Mutating a minibinder against an ANTAR domain-containing protein

The surface covered by the binder is a largely helical face of an ANTAR domain-containing protein from Actinomycetota. The target's N-terminal helix and two other helical segments form a hydrophobic patch, bordered by arginines and a few polar side chains. The binder has 71 residues in three helices.

Target sequence: MAEVEVLRAGVLAALGEVGAGSGVDVVGRVCRACVRLLPVDGAAVSMMVDAGHREIVYASDAVSTALAELQFSLGEGPCFEAYVFGGPVLVPDLAAGSPPAWPVFAAEAAAQPVAALFTFPVQIGAVRVATLDTYRSTPGSLSPGELSTALQVADIAALALSGLRAGGGRWLDGDGRWMEGAGMRYREVHQATGMLIAHLDLPASAALARLRAYAFGHGRSLLEVAADIVAGRLRLDEAFGGDSP

Starting binder: MTKREELLKRIEKILERIRKIEEEYDPPDMAYPNESFLRLIGAVFEDMDEEEQERLIKAIESAVDQHEASQ

Binder helix 1 lay beside target Val4 and Leu7, helix 2 crossed from Gln152 toward Arg29, and helix 3 followed Val11, Ala14 and Val18. All structures here were computed rather than measured, as was every verdict on whether a mutation helped, hurt or preserved binding.

The first trial, Y25R+R39M, gave a predicted binder comparable to the parent sequence, which was retained. In helix 1, Arg25 kept the tyrosine's contact with target Val4 but not Glu3, while Met39 in helix 2 touched target Leu37 as the arginine had. Binder Asn34 lost its hydrogen bond to target Arg8 without apparent cost.

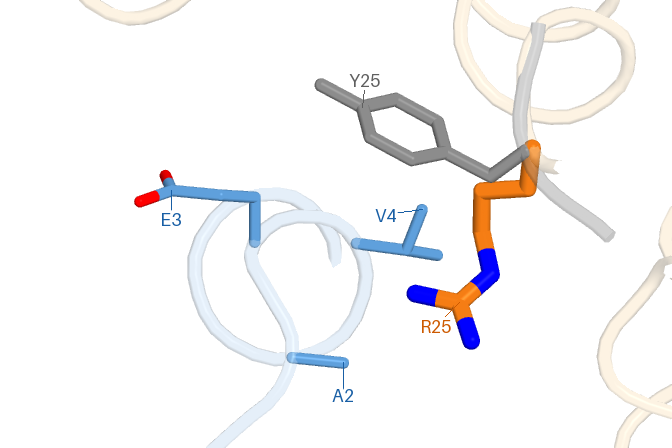
Y25R near target Ala2, Glu3 and Val4, with the old side chain gray, the new one orange and target residues blue. Only one of the repeated predictions is pictured each time, with dashes for its possible hydrogen bonds; the text goes by what most predictions agree on, which may be fewer bonds.

With Y32F+S36F+I60K, predicted affinity fell sharply, and the binder could not be placed reliably. In the parent sequence, Ser36 hydrogen-bonded to target Thr149, Tyr32 met target Arg8 and Gln152, and Ile60 rested on target Val11. Either bulk at the serine's position or a charge against the valine could be responsible.

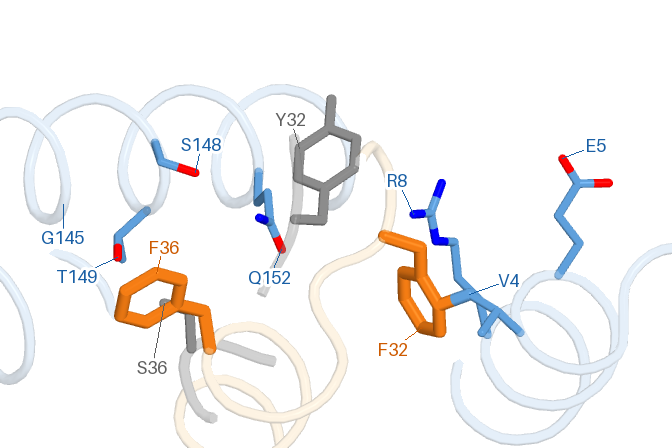
S36F and Y32F with target Arg8, Gly145, Ser148, Thr149 and Gln152.

In the H67F variant, modelled recognition of the target was better, and this became the parent sequence. Near the end of helix 3, the histidine had touched target Leu7; phenylalanine kept that contact and reached Glu3 too. A nonpolar ring probably covers the leucine more favorably.

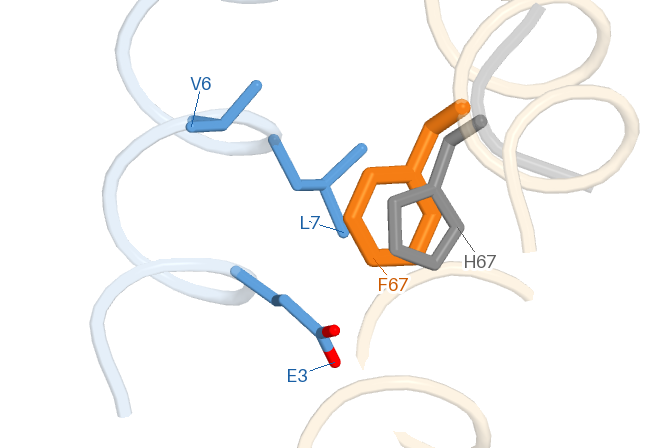
H67F beside target Glu3, Val6 and Leu7.

Carrying V44D+M48I, the computed complex appeared far less stable and had no dependable binding mode. Binder Val44 had sat against target Arg29 and Val30, and the loop residue Met48 against Val18 and Arg29. Burying a carboxylate at position 44 is a likely penalty, though the branched isoleucine may also have fitted poorly.

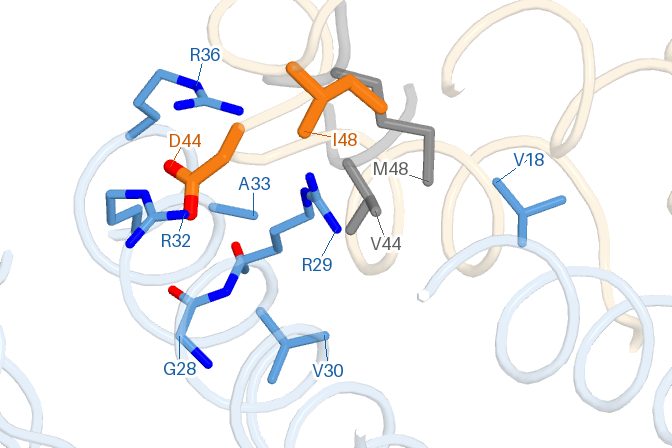
V44D and M48I laid onto the earlier pose, near target Val18, Arg29 and Val30.

Grafting I18A+M48F+E52L onto the parent sequence greatly loosened its predicted grip, again leaving its placement uncertain. Binder Ile18 had only grazed the target, whereas Met48 and Glu52 both met target Val18, and Glu52 formed a salt bridge with Arg29. Losing that bridge or crowding the site with a ring could explain the result.

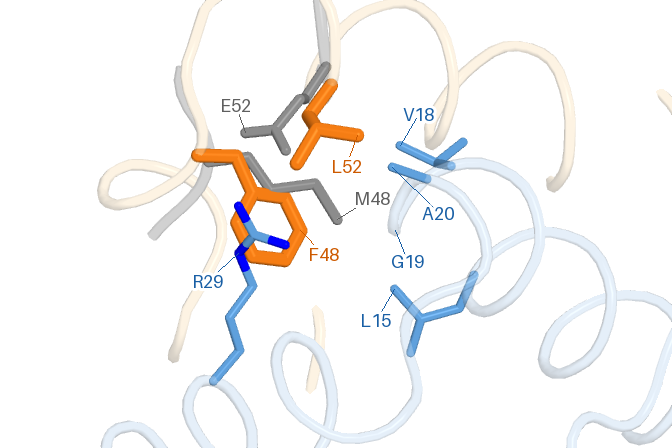
M48F and E52L laid onto the earlier pose, near target Leu15, Val18 and Arg29.

The next trial, E22F, brought a gain in predicted binding and was carried forward. This helix 1 glutamate had touched target Val4 and formed a salt bridge with Arg8, and the phenylalanine lay against both. Binder Asp26 and Phe67 also reached Val4, so better burial of that valine may have outweighed the lost bridge.

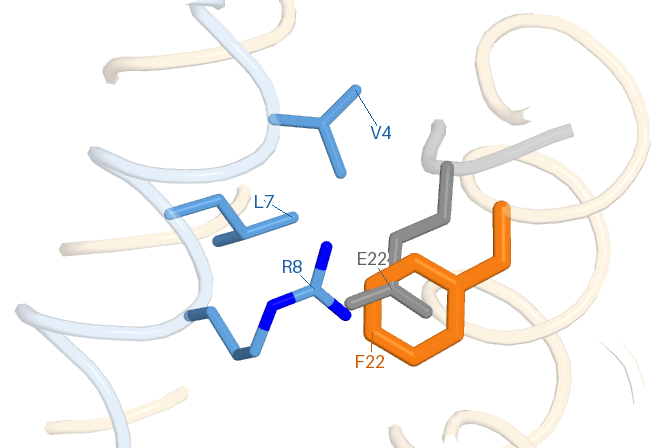
E22F with target Val4, Leu7 and Arg8.

The binder with E52W+F67I+S70R was predicted to be weaker than the parent sequence. Trp52 still touched target Val18 but could not pair with Arg29. Ile67 retained target Leu7 while giving up Glu3 and Val4, and Arg70 merely brushed Glu3. Both the lost bridge and the lost ring are plausible causes.

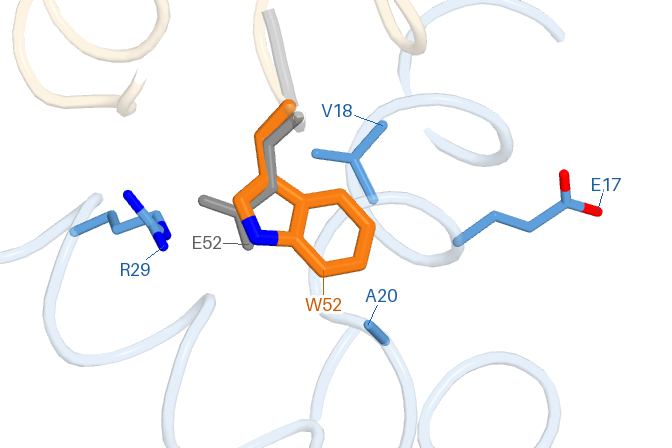
E52W near target Glu17, Val18 and Arg29.

With Q66K, predicted affinity was maintained, and the parent sequence stood. Neither side chain at this helix 3 position made persistent contact with the target.

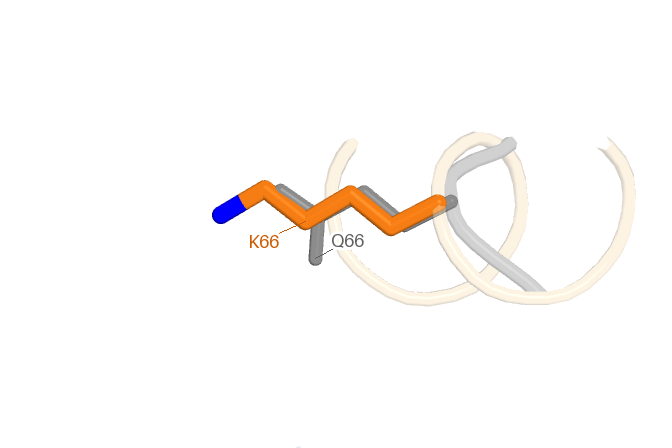
Q66K, with no target residue close enough to be drawn.

In the D26E+S36I variant, modelled recognition was poorer. In the loop after helix 1, Glu26 preserved the aspartate's salt bridge to target Arg8 but came near the like-charged Glu5. Binder Ser36 had hydrogen-bonded to target Thr149 and the Gly145 backbone; isoleucine, with no hydroxyl, simply leaned on Thr149. The site seems suited to a small polar residue.

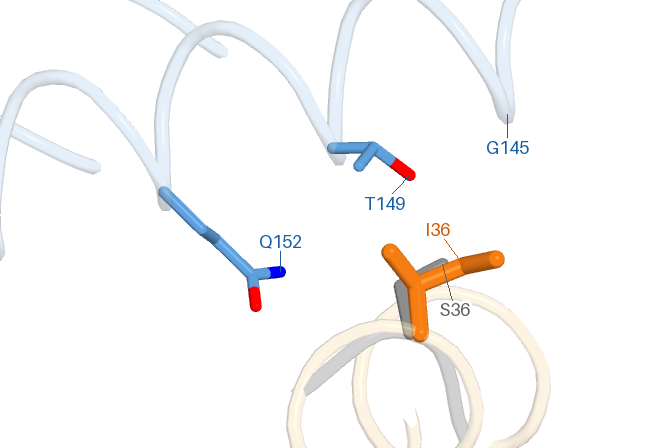
S36I with target Gly145, Thr149 and Gln152, the old binder laid onto the new pose.

Carrying D26K+A59F, the computed complex appeared less stable. Phe59 in helix 3 reached target Ala14, Glu17 and Val18, where alanine had hardly touched. Lys26, however, lost the aspartate's hold on target Val4 and Arg8. The charge reversal beside an arginine may have cost more than the ring could return.

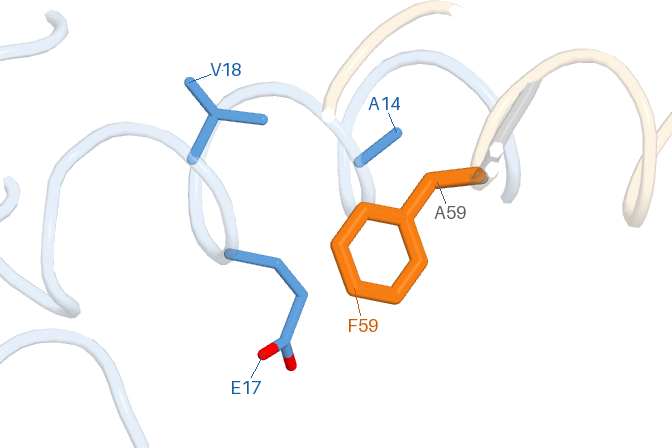
A59F against target Ala14, Glu17 and Val18.

Introducing F37R loosened the predicted grip. In helix 2, the phenylalanine had nestled among target Arg8, Val11, Leu12 and Gln152. Arginine lost Val11 and Leu12 and put a positive charge next to Arg8, suggesting that this pocket prefers a hydrophobic occupant.

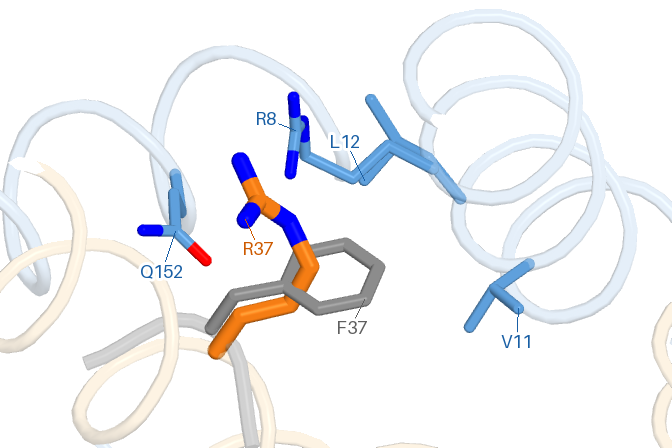
F37R among target Arg8, Val11, Leu12 and Gln152.

The Y32E+P33E+R39N trial produced a gain in predicted binding and supplied the next parent sequence. Tyr32 had by now been only skimming the target, whereas Glu32 met target Pro144 and hydrogen-bonded to the Gly145 backbone. Glu33 lacked the proline's backbone hydrogen bond to target Gln152, and position 39 remained marginal. An acid at the start of a target helix can be favorable, but the mutations were not tested singly.

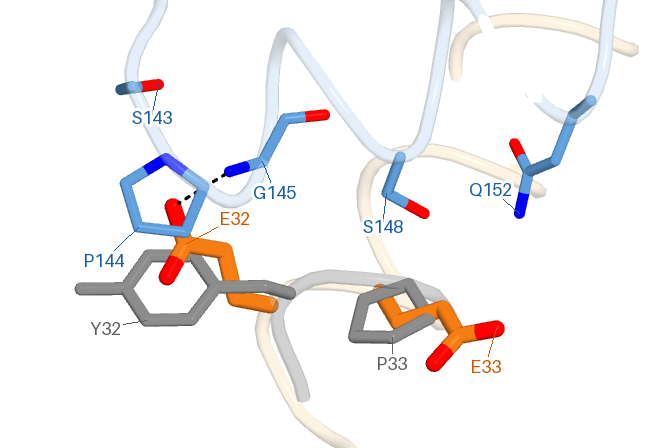
Y32E and P33E near target Pro144, Gly145, Ser148 and Gln152.

The binder with F37H was predicted to be weaker than the parent sequence. Histidine stayed against target Arg8 and hydrogen-bonded to Gln152, but lost Val11. As with arginine, a polar group apparently could not replace the hydrophobic contact.

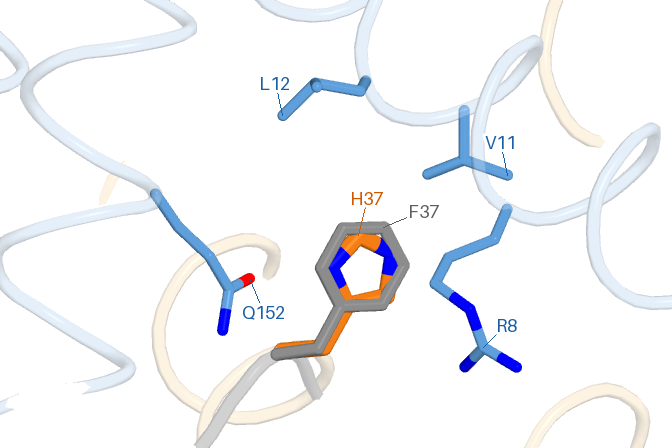
F37H among target Arg8, Val11, Leu12 and Gln152.

With F37L+A63L, predicted affinity improved, and both mutations were kept. Binder Leu37 gave up the ring's contact with target Arg8 but held Val11 and Gln152 and reached Leu12. In helix 3, Leu63 covered target Gly10 and Val11, where alanine had only grazed Leu7. Enclosing Val11 with both leucines may explain the gain, though neither can be credited alone.

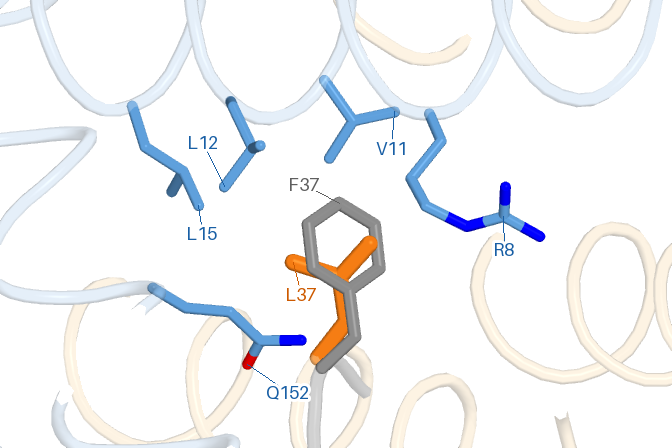
F37L with target Arg8, Val11, Leu12, Leu15 and Gln152.

In the L40Y+A59L variant, modelled recognition was far poorer. Binder Leu40 had fitted among target Leu37, Gln152, Val153 and Ile156. Tyrosine kept only Ile156 of these, meeting Leu15 and Ala33 instead, and binder Ser36 and Leu37 lost contacts too. Leu59 simply rested on target Ala14, so an oversized residue at position 40 is the likelier cause.

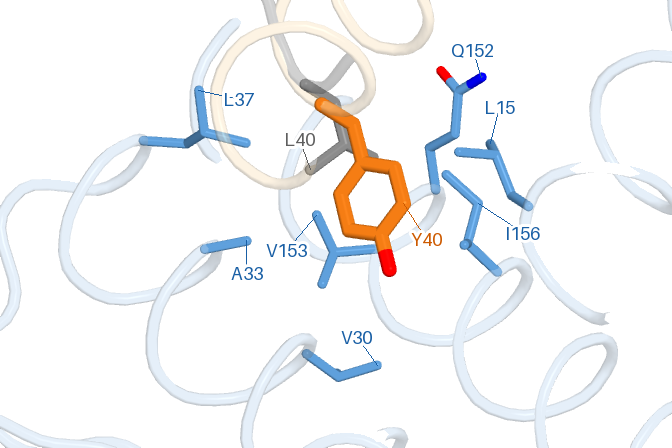
L40Y among target Leu15, Ala33, Leu37, Gln152, Val153 and Ile156.

Carrying E32Y+N39R, the computed complex appeared as stable as that of the parent sequence, which was retained. Restored Tyr32 lay against target Pro144 and Gly145, and Arg39 against target Leu37, where their predecessors had made only glancing contact. Thus Glu32 and Asn39 were jointly dispensable in this background, hinting that P33E mattered in the earlier gain, although its contacts do not show why.

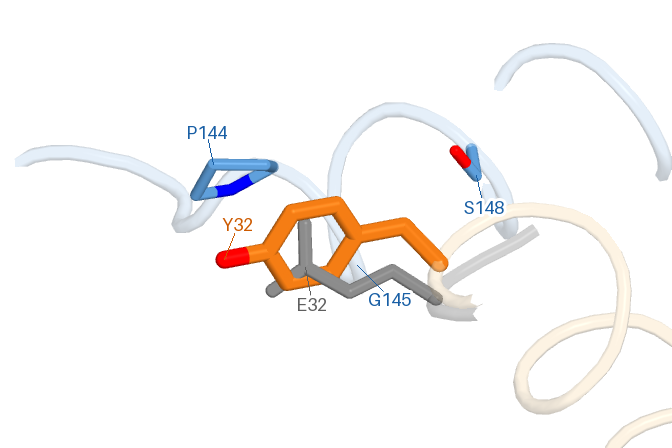
E32Y beside target Pro144, Gly145 and Ser148.

Grafting L56M+I60V onto the parent sequence loosened its predicted grip. In helix 3, Met56 reproduced the leucine's contacts with target Ala14, Leu15 and Val18. The shorter Val60 scarcely reached target Val11, and binder Leu37 lost that contact as well, pointing to poorer burial of the valine.

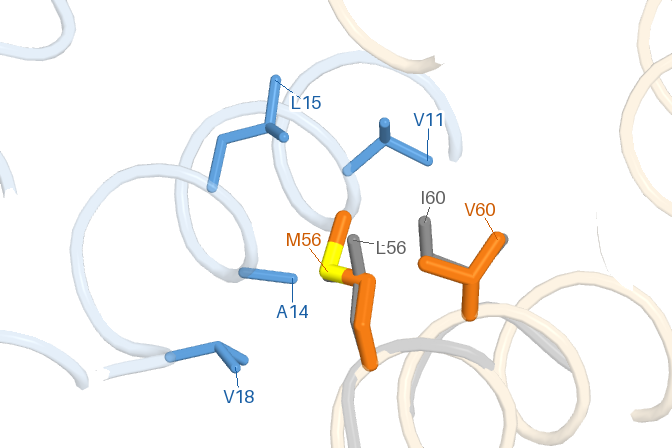
L56M and I60V with target Val11, Ala14, Leu15 and Val18, the old binder laid onto the new pose.

The best design overall carried E22F+Y32E+P33E+F37L+R39N+A63L+H67F. It was predicted to bind far better than the starting design, with a confidently modelled interface.

Final binder: MTKREELLKRIEKILERIRKIFEEYDPPDMAEENESLLNLIGAVFEDMDEEEQERLIKAIESLVDQFEASQ

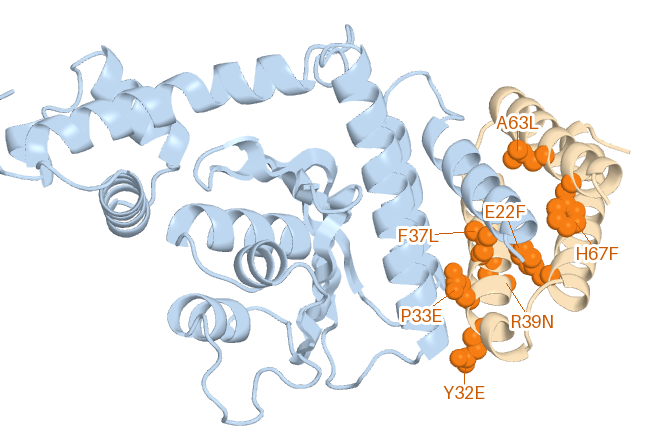
The final complex, target pale blue and binder pale orange, with side chains that differ from the start as orange spheres.

For this target, the predictions favor a closely fitted hydrophobic center. Binder Leu37, Ile41, Ile60 and Leu63 surround target Val11, while binder Leu40 fills the site by target Val153 and Ile156, and binder Val44, Met48 and Leu56 cover the stretch around target Leu15 and Val18. Phenylalanines at binder positions 22 and 67 suit the target's N-terminal helix near Val4 and Leu7. At the rim, the models favor a small hydroxyl at binder position 36 for target Thr149 and Gly145, and acids facing the arginines: binder Asp26 for Arg8, Asp47 for Arg29 and Arg32, and Glu52 for Arg29. Binder positions 25, 39 and 66 appear tolerant.

The clearest thing to avoid is a polar or positive side chain at binder position 37. Evidence from combined mutations also argues against charge at 44 or 60, a shorter residue at 60, bulk at 36 or 40, replacing Met48, and removing the acids at 26 and 52.